How does an antibody grip a surface where charged, polar and greasy groups sit side by side? Lysines need counter-charges, buried polar groups need partners, and exposed rings need cover. That is the problem posed by our target, a helix-turn-helix domain-containing protein from Treponema.

Here is the target: MSFRENLKDELTFQDMTVKELANKTGISKHTIDHYLTTNGSQPQVELAVRIAKALNVTVEYLVLGKATSELSDQSKNRISTIKKIERLPENDFNFIERIVNNLEK

And here is our starting antibody Fv: VH: QITLKESGPTLVKPTQTLTLTCTVSGFSLTKYDVHWIRQPPGKALEWLGVIDDDGVKMYNAAFMSRLTITKDNSKNQVVLTMNNMDPVDTATYYCARSMDSSFSAEYWGQGTLVTVSS VL: DIQMTQSPSSLSASVGDRVTITCKASQDVDFMLAWYQQKPGKAPKLLIYDATNRATGVPDRFSGSGYGTDFTFTISSLQPEDIATYFCQQSIMFPLTFGQGTKLEIK

In silico complex, binder last:
Amino acid sequence: MSFRENLKDELTFQDMTVKELANKTGISKHTIDHYLTTNGSQPQVELAVRIAKALNVTVEYLVLGKATSELSDQSKNRISTIKKIERLPENDFNFIERIVNNLEK
Amino acid sequence: QITLKESGPTLVKPTQTLTLTCTVSGFSLTKYDVHWIRQPPGKALEWLGVIDDDGVKMYNAAFMSRLTITKDNSKNQVVLTMNNMDPVDTATYYCARSMDSSFSAEYWGQGTLVTVSS
Amino acid sequence: DIQMTQSPSSLSASVGDRVTITCKASQDVDFMLAWYQQKPGKAPKLLIYDATNRATGVPDRFSGSGYGTDFTFTISSLQPEDIATYFCQQSIMFPLTFGQGTKLEIK
């Protein structure tokens, strides 16, 4: 998948508008629209870094997408579960940590 | 016919707050972005900020601490407020509408000269 | 911030001459560059957008070229009404920034 497709997919996944991305990056909306609509267009490295940081992803992810690793349904469930664990209050996190440590053995 | 017109005081004392109103006609503020741009006498244009069709604002960091842009879509008005004016802020202030597909300012108001002095 | 540097700062030319003004960006702006004309006491007027496209109603003697950091604005045959200051402007990143201007006079 192209940078254009990966950027579009990531904006959709995060429910982030082009205007919000422009605001977070300081890149003009016109420029971001160009990257989203023109086939073969991609930002210079410094702008790619700003976009990646604003989306909390890597530049590698925006360029290569998930093509370097396919996400199975199992992998998606694991990633989602890990994110839920990260958001737990500390007491609940410590309880889960104890369970995981016991099972890992 | 697309028009923009800046209105407000032409003389402001140091430390006072400047309030300028851009009144637009011939287009909807719900569909187009409006920019504020100033030009000190004999100097380059300085972009101050923009308010987009959804009301989202972007300011030039150099002015961000004392600059506010708001709008009222039903009144066709975009308002610039700049606090703590200084003589170096003496300039002609323009509001402008950018093109739909670009941040090139296609339509400009006539501008209003604001002088900051004692 | 992206600095826009124009050259020359001023120039004087005869009616009918070909006039060329350059604009250099401090970093790559792709094609996101505009040219404006400003006559004394007047607001700027957009002439060229996206480096090469003439705005509506702009005579075809005005043209622009370039990509990246180096841009050129050309008047193919100077007319008396072209006395003005000309500015470039980048739109790739905020803050939007303008060149310092080139003052064009007629001999």

H: and L: mark the binder's heavy and light chains, each numbered sequentially, and residues without a prefix belong to the target. Every structure is predicted, and every effect on binding is computed from those models rather than measured.

We begin with H:D52T in CDR-H2, where the aspartate just grazes the target's K19. Adding this change should make binding little different. Threonine rests against N23, while K19 trades a salt bridge with H:D54 for one with H:D33. Gains and losses may cancel, and the starting design remains the running best.

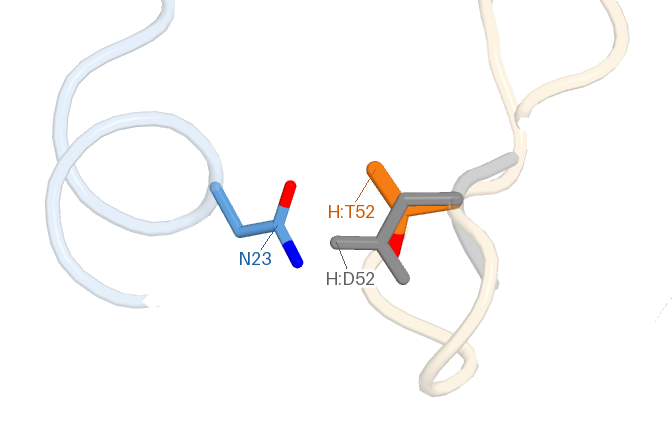
H:D52T beside target N23, with the old binder laid onto the new pose, the old side chain gray, the new one orange and the target's residues blue. These views use one predicted model apiece and draw its polar contacts as dashes; the description keeps to bonds found in a majority of the models.

Trial two reverses a charge in CDR-L1 with L:D28K, at a residue that makes a backbone hydrogen bond to Q44. Against the running best, predicted affinity stays about level. The bond survives, plausibly because a backbone contact asks little of the side chain. We keep the aspartate.

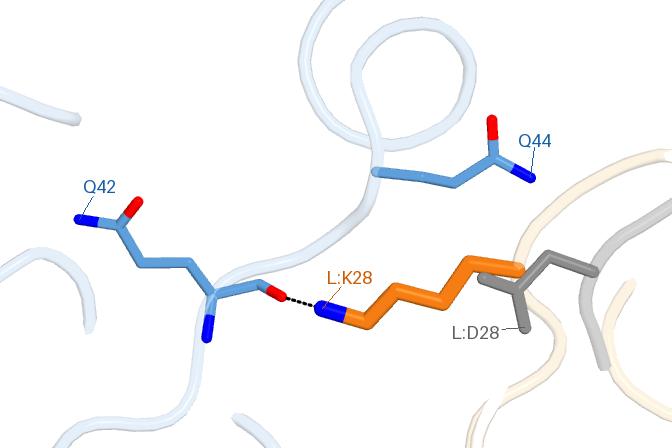
L:D28K with target Q42 and Q44.

Next comes L:M93Y + L:F94N in CDR-L3. The methionine lies against L47, while the phenylalanine covers the loop of G26, I27 and S28 and pairs its backbone with that of G26. The predicted effect on binding is detrimental. The model cannot place this variant reliably, so lost nonpolar packing is only a guess, and neither change can be singled out.

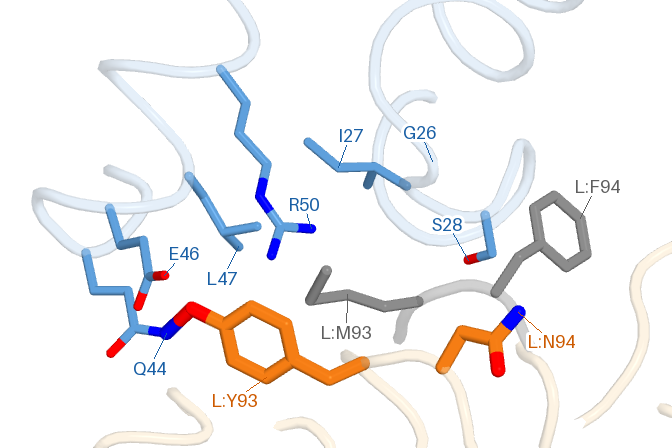
L:M93Y + L:F94N with target G26, I27, S28, Q44, E46, L47 and R50.

Now take L:M32F + L:S91V. In CDR-L1 the methionine touches H30, T31 and H34 along a target helix, and in CDR-L3 the serine makes a backbone hydrogen bond to S28. Adding the pair should make binding much tighter, and it becomes the running best. The new ring sits on T31 and H34, valine skims S28 and T31, and H:F103 gains contact with H30. Hydrogen bonds are lost, including that from L:D50 to H30, so better nonpolar fit probably outweighs them. We cannot divide the credit between the two changes.

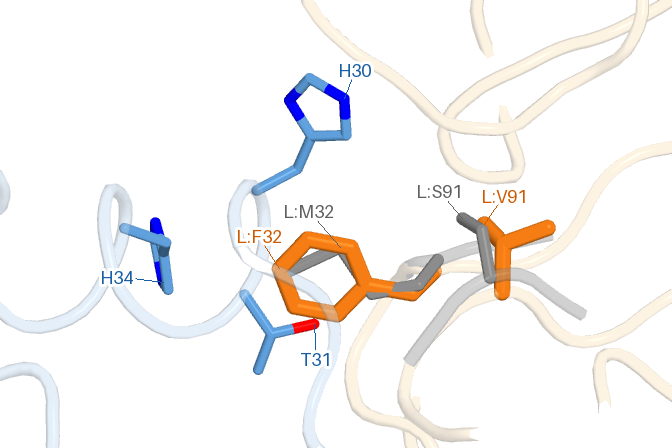
L:M32F + L:S91V with target H30, T31 and H34.

On that background, L:F94Y adds a hydroxyl to a residue that now leans on G26 and bonds to its backbone. Compared with the running best, this lowers predicted affinity. Yet tyrosine keeps those contacts, reaches I27 and S28, and hydrogen-bonds to the backbone of K29. The contacts don't explain the loss, though stripping water from a polar group may be costly here.

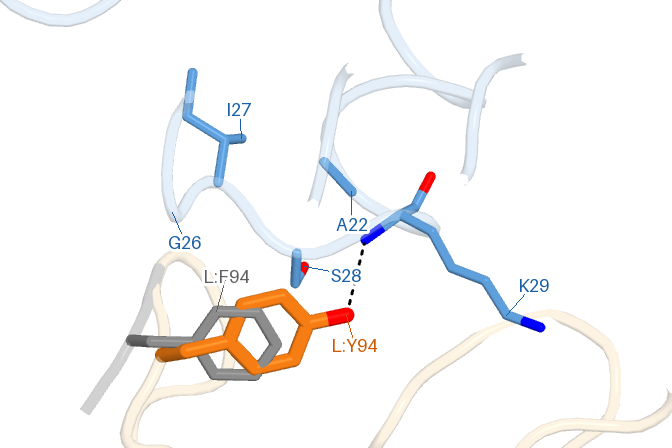
L:F94Y with target A22, G26, I27, S28 and K29.

Trial six, L:Q27N, shortens a CDR-L1 amide that brushes Q44 and E46. The computed effect on binding is about neutral. Asparagine forms a hydrogen bond to E46, perhaps worth no more than the bond to water it replaces. Glutamine stays.

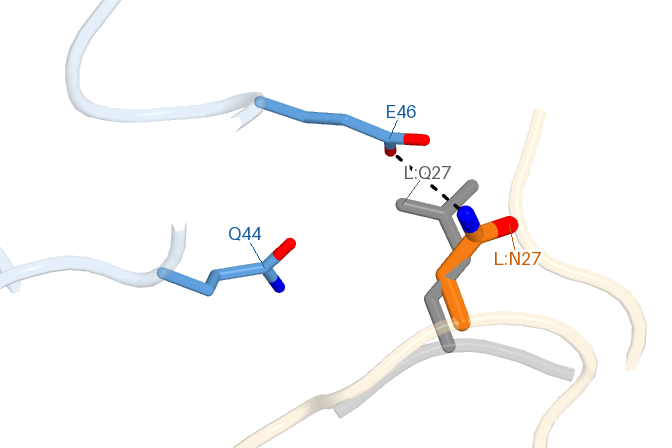
L:Q27N with target Q44 and E46.

We return to CDR-H2 for H:D52Y. In the running best, this aspartate now forms a salt bridge with K19. Putting tyrosine here should make binding much weaker. The ring lies against K19 and K29, but the bridge is gone. Threonine was tolerated when there was no such bridge to lose, so the cost may reflect lost charge pairing, added bulk, or both.

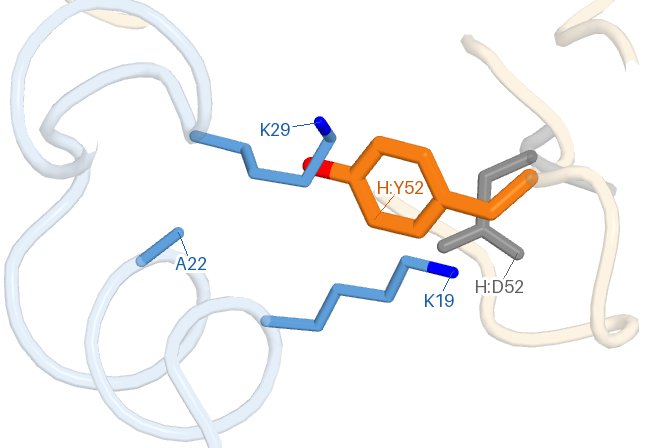
H:D52Y with target K19, A22 and K29.

Over in CDR-H3, H:F103H replaces a ring that spans S28, K29 and H30. Relative to the running best, modelled affinity falls sharply. Histidine holds only S28, and elsewhere H:D33 loses its salt bridge with K29 and L:M93 its contact with R50. A smaller, more polar ring seems unable to cover this patch.

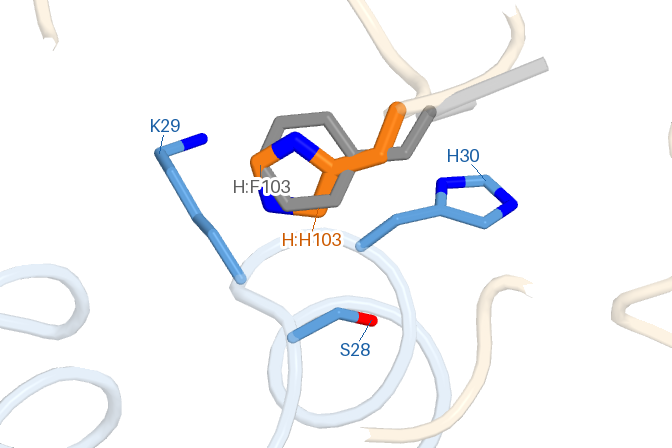
H:F103H with target S28, K29 and H30.

What about H:F103Q, which swaps that same ring for a flexible amide? The predicted effect is detrimental, though less severe. Glutamine retains only H30, and a new backbone hydrogen bond from H:D100 to H30 apparently does not compensate. Again, a broad nonpolar face looks important.

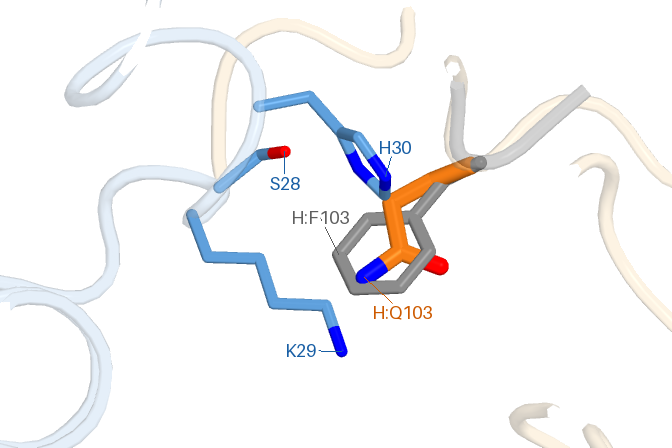
H:F103Q with target S28, K29 and H30.

Trial ten is H:M58Y + H:F103K, changing that phenylalanine along with a CDR-H2 methionine that rests on N23. Together they should make binding far weaker. No dependable bound arrangement emerges. Lysine near K29 could be repelled, which would fit the dislike of polar replacements here, but the tyrosine may contribute too.

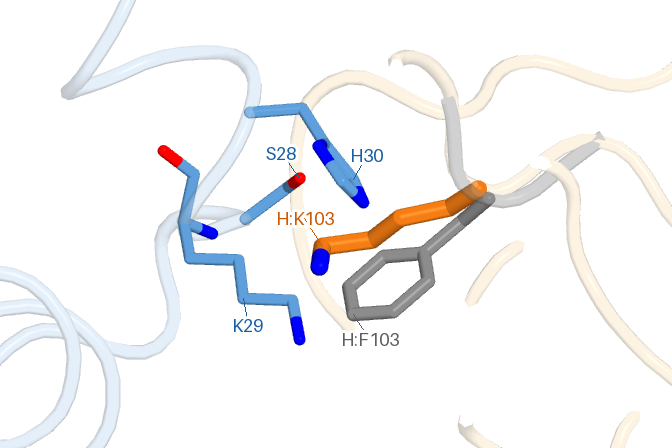
H:F103K with target S28, K29 and H30, the variant laid onto the earlier design's pose.

Next door, H:S102T adds a methyl group to a serine at the very edge of contact with H30. With the running best as baseline, predicted affinity drops. Threonine makes the same marginal contact, and L:F94 gains one with I27, so the contacts offer no clear explanation.

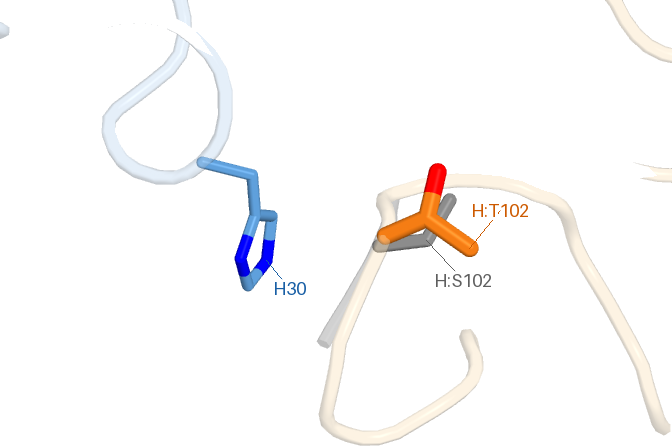
H:S102T with target H30.

Back in CDR-L3, L:F94M replaces the phenylalanine that touches G26 and pairs with its backbone. The computed effect on binding is favorable, and we carry the change forward. Methionine makes the same contacts, so they don't account for the gain. Given the losses with tyrosine and with the asparagine-containing pair, a flexible nonpolar side chain may suit this loop best.

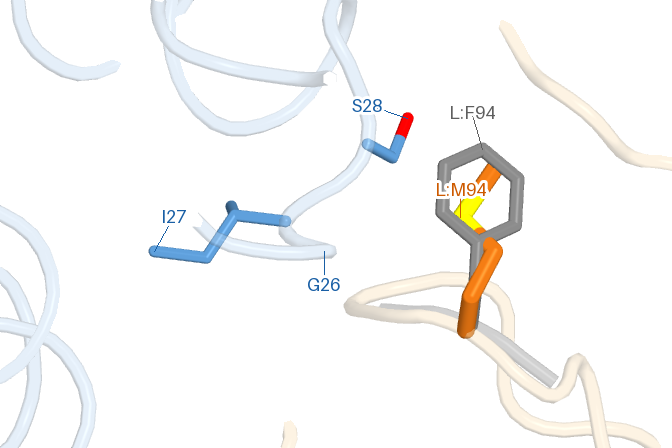
L:F94M with target G26, I27 and S28.

Trial thirteen is L:F31H, at a CDR-L1 ring that lies against H34. This change should leave binding about the same. Histidine also lies against H34, suggesting that this contact tolerates polarity. The running best keeps its phenylalanine.

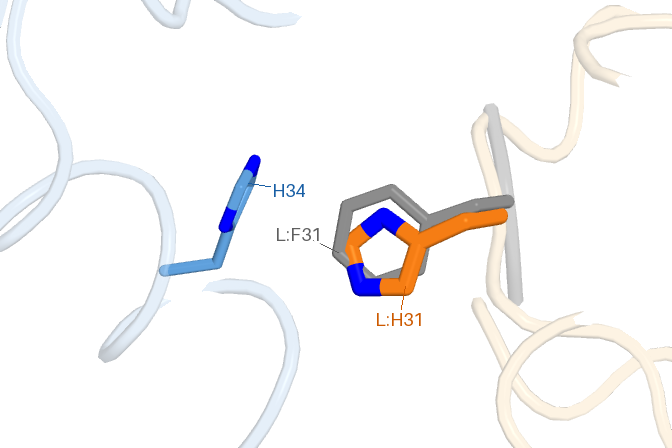
L:F31H with target H34.

Its neighbor is an aspartate that scarcely reaches Y35, and L:D30E lengthens it by one carbon. This raises predicted affinity and gives us a new running best. Glutamate rests on Y35 and hydrogen-bonds both to it and to the backbone of Q44. Since the charge is unchanged, reach is the likely reason.

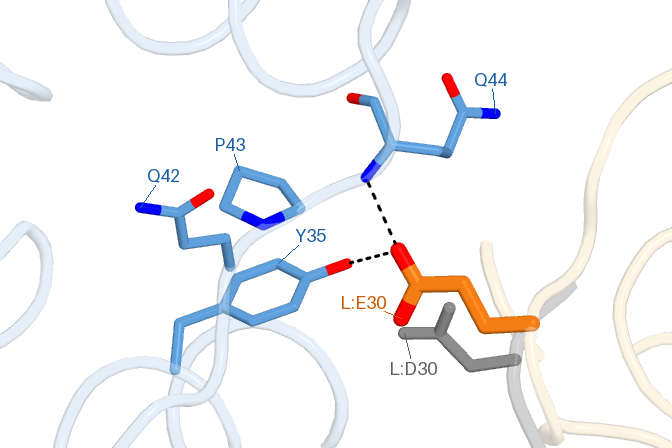
L:D30E with target Y35, Q42, P43 and Q44.

Then L:F31M exchanges the ring beside H34 for a flexible chain. The predicted effect is roughly neutral, and phenylalanine stays. Methionine maintains the H34 contact just as histidine does, so a ring appears unnecessary.

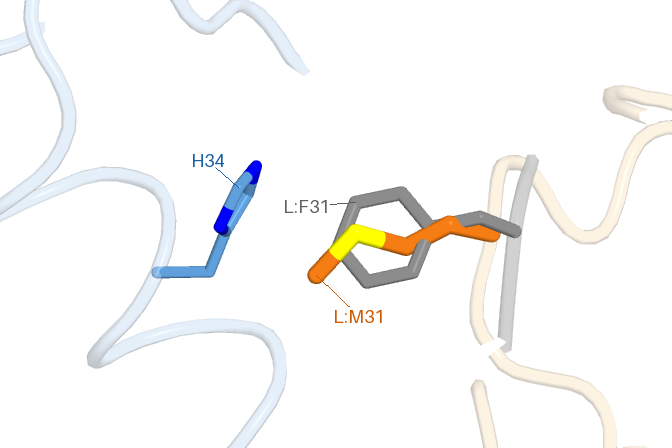
L:F31M with target H34.

The overall best therefore carries L:D30E + L:M32F + L:S91V + L:F94M. It is predicted to bind far better than the start, with a confidently modelled interface.

Here is its sequence: VH: QITLKESGPTLVKPTQTLTLTCTVSGFSLTKYDVHWIRQPPGKALEWLGVIDDDGVKMYNAAFMSRLTITKDNSKNQVVLTMNNMDPVDTATYYCARSMDSSFSAEYWGQGTLVTVSS VL: DIQMTQSPSSLSASVGDRVTITCKASQDVEFFLAWYQQKPGKAPKLLIYDATNRATGVPDRFSGSGYGTDFTFTISSLQPEDIATYFCQQVIMMPLTFGQGTKLEIK

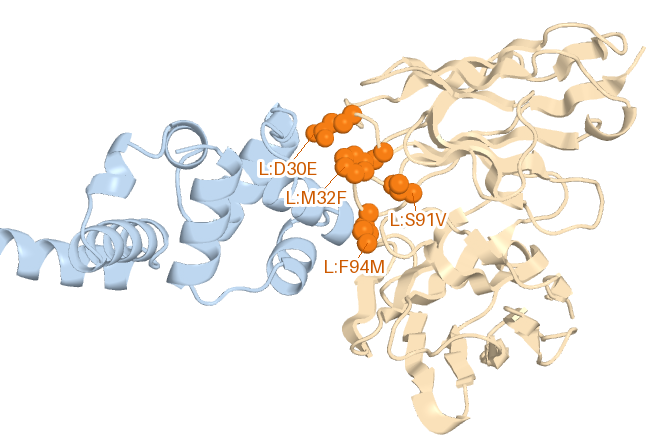
The whole final complex, with the target pale blue, the binder pale orange and the side chains that differ from the start as orange spheres.

So what does this target want? The predictions favor nonpolar packing supported by well-placed acids. That means phenylalanine at H:103 across S28, K29 and H30; phenylalanine at L:32 on T31 and H34, together with valine at L:91; and methionine at L:94, whose backbone pairs with G26 as that of L:I92 does with S28. Among the acids, L:E30 reaches Y35 and Q44, H:D33 meets K29, and H:D53 and H:D54 meet K19.

The models allow some freedom at L:27, L:28 and L:31. They disfavor polar or charged replacements at H:103, tyrosine at H:52 or L:94, and threonine at H:102. And an extra hydrogen bond is not enough by itself to improve predicted binding: the whole side chain has to suit its surroundings.